The binder covered a short helix and its flanking loops on a glutaredoxin domain-containing protein from Candidatus Methanosuratincola. Exposed leucine and methionine side chains made this patch hydrophobic, while polar and acidic residues lined its edge.

Target sequence: MKIEFFTSETCANCKMLKKHLRAVLGEIGEDYDKVVLEKSIENSEVLAELLMLNIDSVPIIRIGEDIFGWEKLKDRASLKKILMDHKNDFR

Starting minibinder, 86 residues: SEKEMKAFAKLLDGELSEEEDKEVLRNYVKKHPKRVHKFLKVLKNPGIISEEDYEELVKIFDENKDDPDKFIELMVKILARHRAQQ

Predicted starting complex, target first:
Amino acid sequence: MKIEFFTSETCANCKMLKKHLRAVLGEIGEDYDKVVLEKSIENSEVLAELLMLNIDSVPIIRIGEDIFGWEKLKDRASLKKILMDHKNDFR
Amino acid sequence: SEKEMKAFAKLLDGELSEEEDKEVLRNYVKKHPKRVHKFLKVLKNPGIISEEDYEELVKIFDENKDDPDKFIELMVKILARHRAQQ
């Protein structure tokens, strides 16, 4: 199962999360390119999926049934804890 | 639902034509107004629609909650304009 990263090309917070996500995954021994599925909202099917998930902004990370928004993802320690807690789910 | 996701994807792609898909959209937006408001924010914040278009869509949606055809037609027009500018 992959980490679903809902993102946009024009979103500053998305660019920052991408950098942090790549760095923190490296710290825990994972390869971003192998474990992350980027879902860009420039794709209409991704936008429709966000509507059904009741989401009001990007970036969003979904791992299994859990969805995490910017408030939990902007803090690097919080991001690392989320990834460590779910490490067995996205390998 | 998959039916609802397909109808919205057609709207977003400029392929909304079948009455069945339009009816699915009408029923969804009437049933889930808060999700529609959140979705419009997702369109605005990374710049898919302008602030002005966002404000107009919110106004038309709020004024036509019981019969959202004007909202759907406005969405179609705004999205078509955006696609033409790409």

The binder's first and third helices made most of the contacts, covering target Leu47, Leu51 and Met52 and reaching target Asn54 and Asp56 in the adjoining loop. Every structure and outcome here was predicted from a modelled interface, not measured. All mutations were in the binder, and each variant was built from and compared with the baseline, the best design up to that point.

## Variant 1

As a result of threonine in place of Met5 and glutamate in place of both Arg35 and Lys38, much predicted affinity was lost. Met5 had rested on target Glu49 and Met52, and both basic residues on target Asn54, with Lys38 also meeting target Asp56. No reliable pose emerged, but charge reversal beside that aspartate may have caused repulsion.

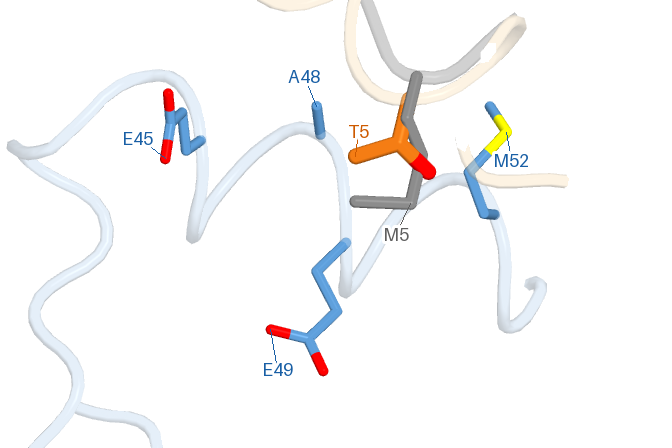
Threonine (orange) in place of Met5 (gray), with target Glu45, Ala48, Glu49 and Met52 (blue). Only one of the repeated predictions is pictured each time, with dashes for its possible hydrogen bonds; the text follows the consensus of the predictions, so the two can differ.

## Variant 2

With leucine in place of Met5, valine in place of Phe39 and phenylalanine in place of Val42, the design was predicted to be an inferior binder. Phe39 had covered target Leu47 and Leu51, and Val42 had met target Asp56. The new side chains remained hydrophobic, suggesting a problem of shape, although the complex was too uncertain to confirm this.

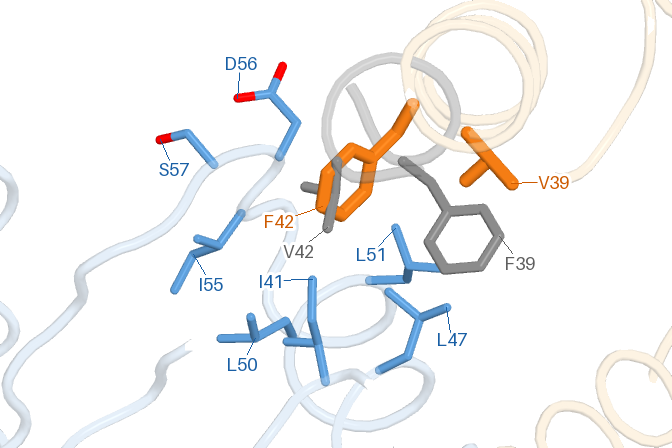
Phenylalanine in place of Val42 and valine in place of Phe39, with target Leu47, Leu51 and Asp56.

## Variant 3

The model suggested that phenylalanine in place of Ala9, glutamine in place of Arg35 and leucine in place of Pro46 left affinity about where it was. In a shifted pose, Phe9 lay against target Ser44 and Glu45, while Gln35 let go of target Asn54. Position 46 exchanged target Thr10 and Ile41 for Asp56 and Ser57. Gains and losses may have cancelled, and the baseline stayed.

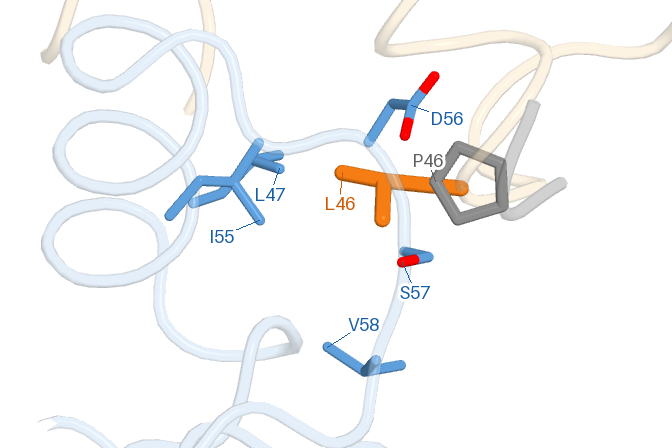
Leucine in place of Pro46 near target Asp56 and Ser57, with the old binder laid onto the new pose.

## Variant 4

Against the baseline, methionine in place of Glu4, lysine in place of Arg35 and glycine in place of Lys38 gave weaker predicted binding. The original residues had together touched target Met52, Asn54 and Asp56. Without a dependable pose, the loss could not be traced to any one contact.

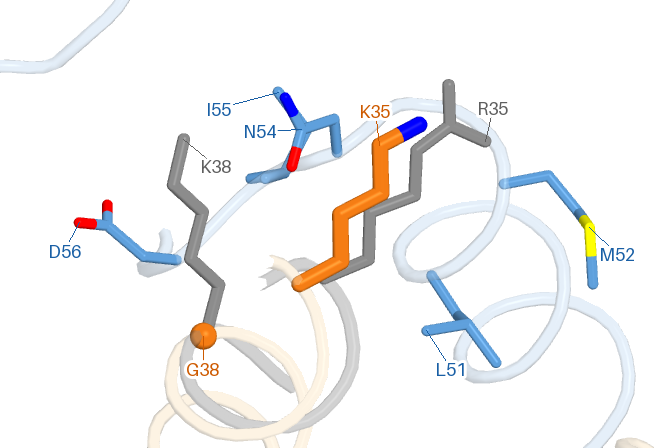
Glycine in place of Lys38 and lysine in place of Arg35, laid onto the earlier pose near target Asn54 and Asp56.

## Variant 5

If lysine were put in place of Arg35, methionine in place of Phe39 and phenylalanine in place of Pro46, the model indicated, binding would probably improve. The pose shifted, and Phe46 settled among target Ile41, Leu47, Leu50, Asp56, Ser57 and Val58. Proline had offered only contact with target Ile41 and a backbone hydrogen bond to target Thr10.

Met39 covered target Leu51 and Met52, while Lys35 merely grazed target Asn54. Burying an aromatic ring in a largely hydrophobic hollow was a plausible source of the gain, though no mutation was tested alone. This variant became the baseline.

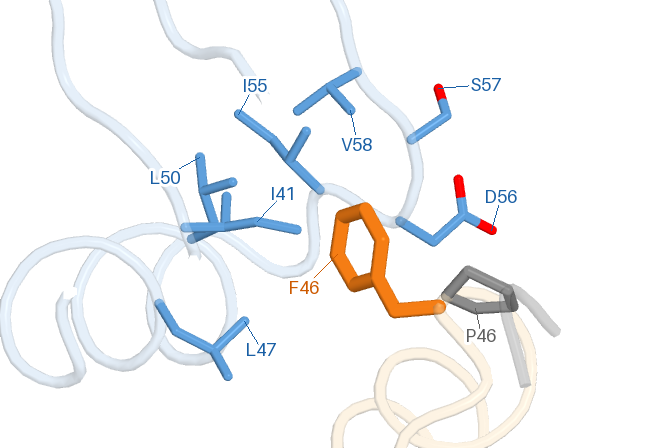
Phenylalanine in place of Pro46 among target Ile41, Leu47, Leu50 and Val58, with the old binder laid onto the new pose.

## Variant 6

Through phenylalanine in place of Tyr28, glycine in place of Lys38 and proline in place of Lys70, predicted affinity was gained. Position 28 still only brushed target Met52, Gly38 gave up most contact with target Asn54, and position 70 stayed outside the interface. The contacts did not explain the gain, but all three mutations were carried forward.

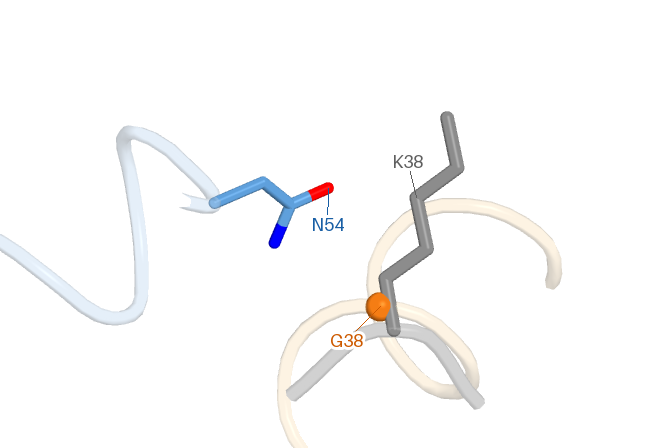
Glycine in place of Lys38, beside target Asn54.

## Variant 7

With histidine in place of Phe8, glutamate in place of Asp13 and glutamine in place of Met39, the model predicted a poorer binder. Glu13 preserved the hydrogen bond to target Ser44, and Gln39 added one to the backbone of target Leu51. However, His8 and Gln39 brought polar groups to that leucine, where shedding their water may have cost more than the new bond returned.

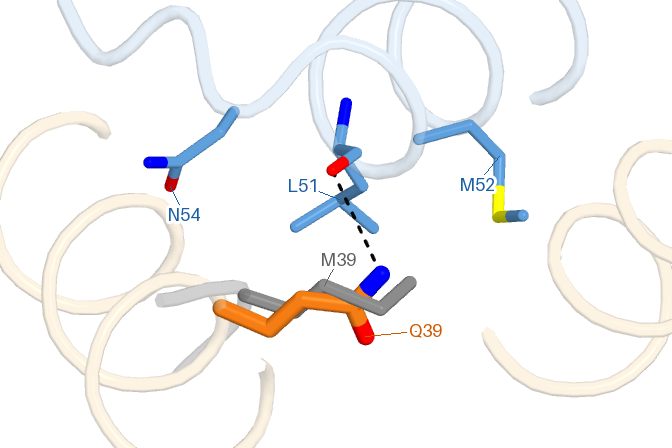
Glutamine in place of Met39, with target Leu51, Met52 and Asn54.

## Variant 8

The model suggested that tyrosine in place of Leu12, proline in place of Gly38 and leucine in place of Phe46 left affinity far lower. Leu46 kept target Asp56 and Ser57 but lost the hollow's hydrophobic lining, and Tyr12 lost target Ala48. Proline, lacking a backbone amide hydrogen, may also have disturbed the binder's third helix.

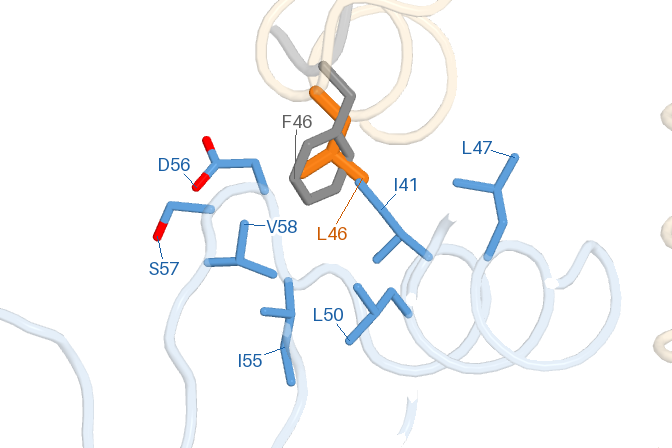
Leucine in place of Phe46, with target Ile41, Leu47, Leu50, Asp56 and Ser57.

## Variant 9

Compared with the baseline, glutamine in place of Val42 and tyrosine in place of Leu43 gave much weaker computed binding. Valine had fitted against target Leu51, Asn54, Ile55 and Asp56. Glutamine hydrogen-bonded to the backbone of target Ile55 but packed less widely, and Tyr43 scarcely reached target Leu51, which leucine had covered. A new salt bridge from binder Lys41 to target Asp56 apparently could not compensate.

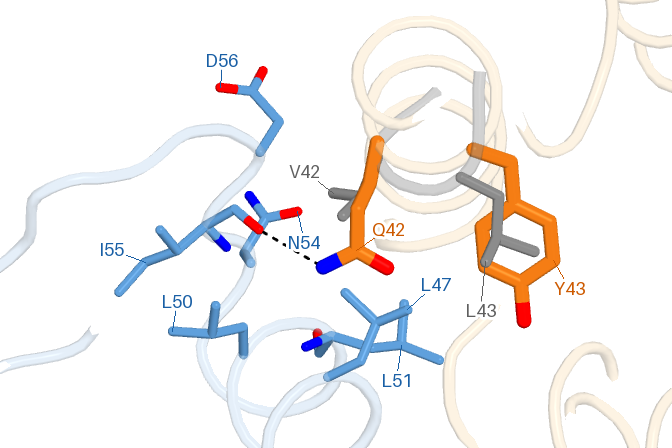
Glutamine in place of Val42 and tyrosine in place of Leu43, with target Leu51, Ile55 and Asp56.

## Variant 10

Were leucine put in place of both Phe28 and Lys35, and valine in place of Leu43, binding was expected to be badly compromised. Positions 28 and 35 lost their light touch on target Met52, and binder Met5 also left it, while Val43 retained target Leu51. Uncovering the target methionine may have mattered, but these modest changes did not fully explain so large a loss.

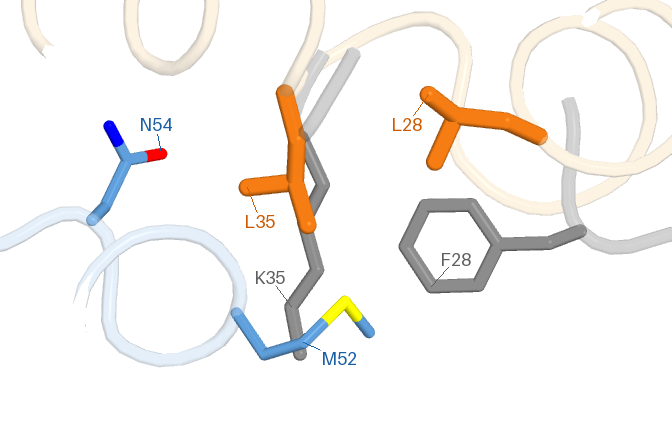
Leucine in place of both Lys35 and Phe28, with target Met52 and Asn54.

## Variant 11

As a result of asparagine in place of Met5, lysine in place of Val42 and leucine in place of Phe46, predicted affinity fell sharply. Asn5 only skimmed target Ala48 and Met52, and Leu46 sat loosely in the hollow. Lys42 formed hydrogen bonds to the backbone of target Leu51 and Leu53, but polar bonds again seemed a poor exchange for close packing.

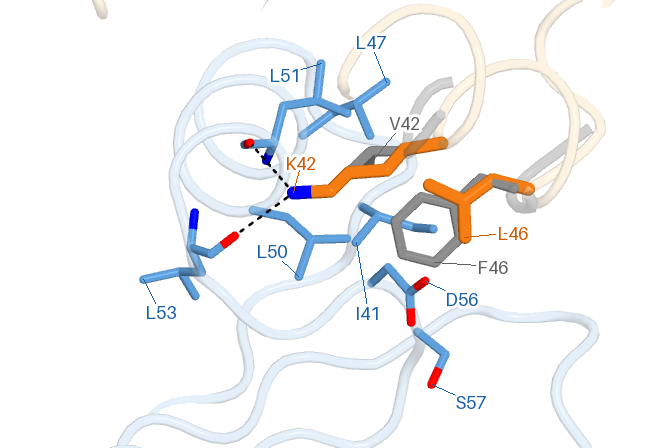
Leucine in place of Phe46 and lysine in place of Val42, with target Leu47, Leu51, Leu53 and Asp56.

## Variant 12

With isoleucine in place of both Met5 and Val42, and phenylalanine in place of Met39, the binder was predicted to be inferior. Phe39 reached target Leu51 and Met52, but Ile5 lost target Ala48 and Ile42 lost target Ile55. Binder Phe46 also withdrew from target Leu50 and Val58, suggesting that extra bulk along the third helix kept its ring from seating fully.

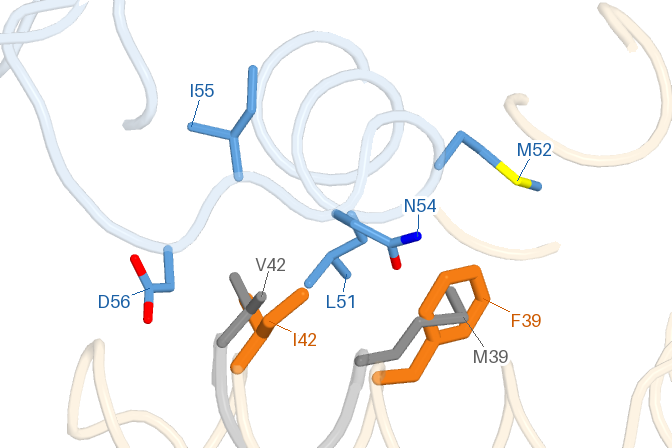
Isoleucine in place of Val42 and phenylalanine in place of Met39, with target Leu51, Met52 and Ile55.

## Variant 13

The model suggested that serine in place of Glu4, glutamine in place of Met5 and glutamate in place of Phe46 greatly lowered affinity. Glu46 hydrogen-bonded to target Ser8 and kept target Ile41, but abandoned the rest of the hollow and approached the like charge of target Glu42. Lost burial and repulsion probably both contributed, as may the retreat of positions 4 and 5 from target Met52.

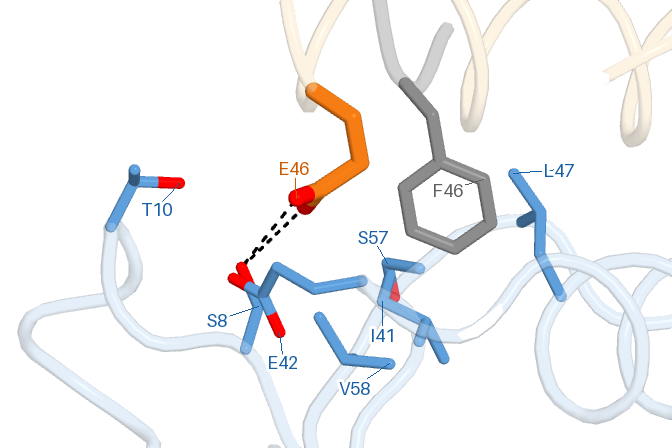
Glutamate in place of Phe46, with target Ser8, Ile41 and Glu42.

## Variant 14

Set against the baseline, arginine in place of Lys6 and leucine in place of Phe61 gave stronger predicted binding. Neither position made lasting contact with the target, before or after. Binder Phe28 closed onto target Met52 as binder Glu4 and Met5 left it. An indirect adjustment of the helices was possible, but the contacts gave no clear explanation. Both mutations entered the baseline.

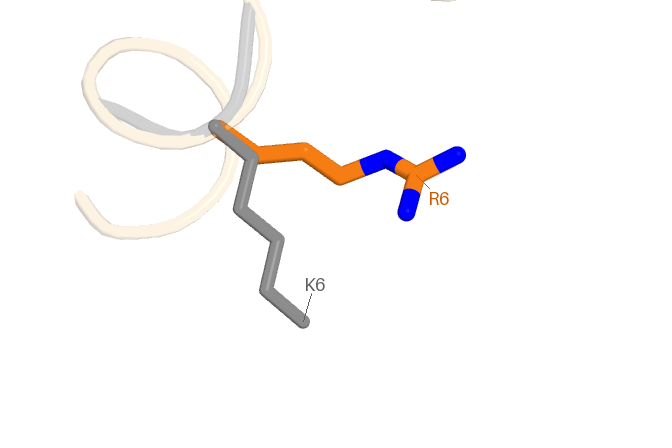
Arginine in place of Lys6, with no target residue near enough to draw.

## Variant 15

If aspartate were put in place of Glu4, glycine in place of Lys35 and alanine in place of Val42, the model indicated, binding would probably suffer. Lys35 had come to lie on target Met52 and hydrogen-bond to its backbone, and glycine did neither. Ala42 kept only target Asp56, seemingly too short to span the loop and helix. Position 4 remained marginal.

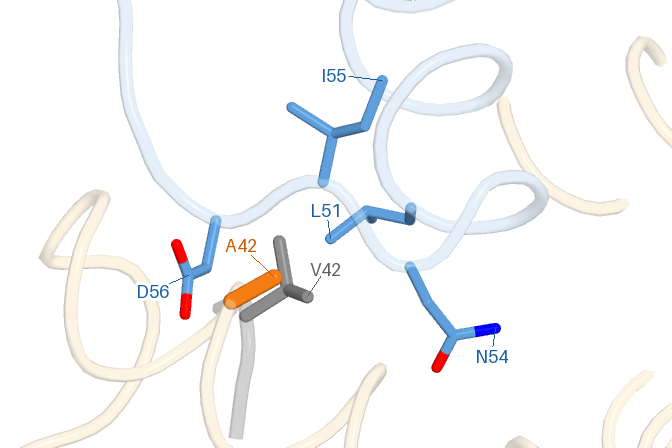
Alanine in place of Val42, with target Leu51, Asn54, Ile55 and Asp56.

## Variant 16

As a result of glutamine in place of Met5, tryptophan in place of Leu12 and lysine in place of Val42, much computed affinity was lost. Met5 had touched target Glu49, Leu12 had fitted target Leu47 and Ala48, and Val42 had bridged target Leu51 and the loop. The larger side chains may not have fitted, but the binder could not be placed with confidence.

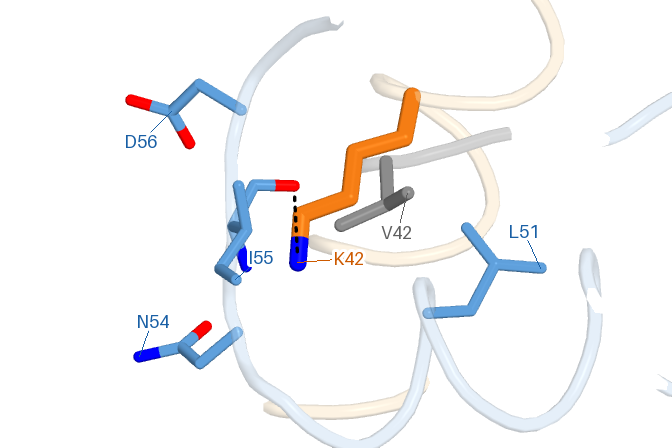
Lysine in place of Val42, with target Leu51, Asn54, Ile55 and Asp56.

## Variant 17

With isoleucine in place of Ala7, glycine in place of Met39 and phenylalanine in place of Leu61, the design was modelled as a weaker binder. Gly39 hardly reached target Leu51 and lost target Met52, as did binder Phe28. The missing side chain was a likely cause, although positions 7 and 61, both outside the interface, could have acted indirectly.

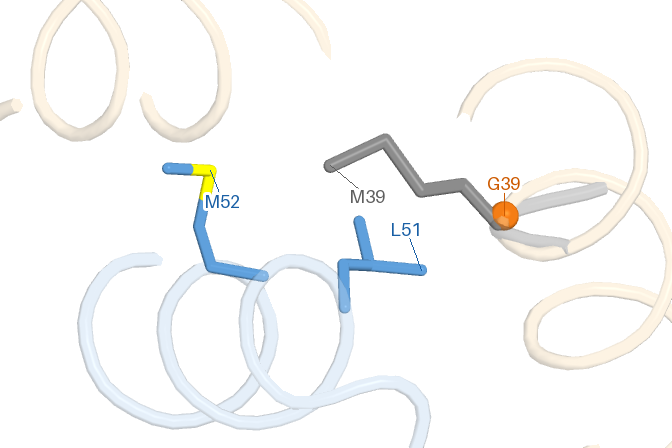
Glycine in place of Met39, with target Leu51 and Met52.

## The resulting design

Variant 14 was the best overall, with predicted binding far better than the start and a confidently modelled interface. It carried Arg6, Phe28, Lys35, Gly38, Met39, Phe46, Leu61 and Pro70.

Final sequence: SEKEMRAFAKLLDGELSEEEDKEVLRNFVKKHPKKVHGMLKVLKNFGIISEEDYEELVKILDENKDDPDPFIELMVKILARHRAQQ

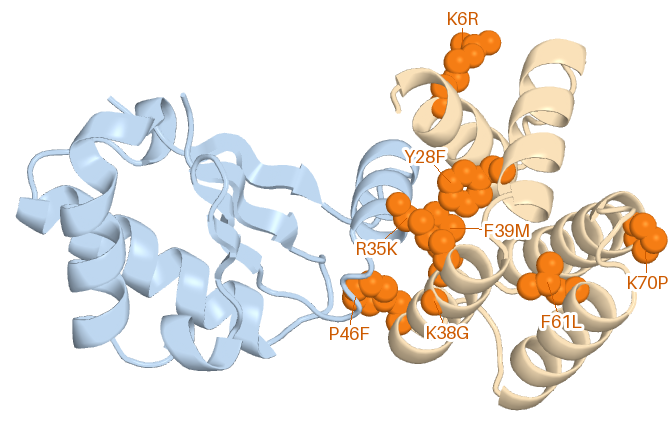
The whole final complex, with the target pale blue, the binder pale orange and the side chains that differ from the start as orange spheres.

## What the target wanted

The predictions favored closely fitted hydrophobic side chains on the binder's third helix: phenylalanine at 46 in the hollow lined by target Ile41, Leu47, Leu50 and Val58, compact valine at 42 between target Leu51 and the loop, methionine at 39 across target Leu51 and Met52, and leucine at 43 on target Leu51. Around this core, binder Leu12 covered target Leu47 and Ala48, binder Met5 met target Glu49, and binder Phe8 and Phe28 rested on target Met52. Hydrogen bonds lay at the rim, from binder Asp13 to target Ser44, binder Asn45 to target Asp56, and binder Lys35 to the backbone of target Met52.

Because mutations always came in groups, each preference remained an inference. The predictions disfavored variants with leucine or glutamate in place of Phe46, a smaller, larger or polar residue in place of Val42, glutamine or glycine in place of Met39, bulky aromatics in place of Leu12, or added acids beside the target's Asp56 loop. Above all, they favored keeping the hydrophobic patch snugly covered over trading that packing for new hydrogen bonds.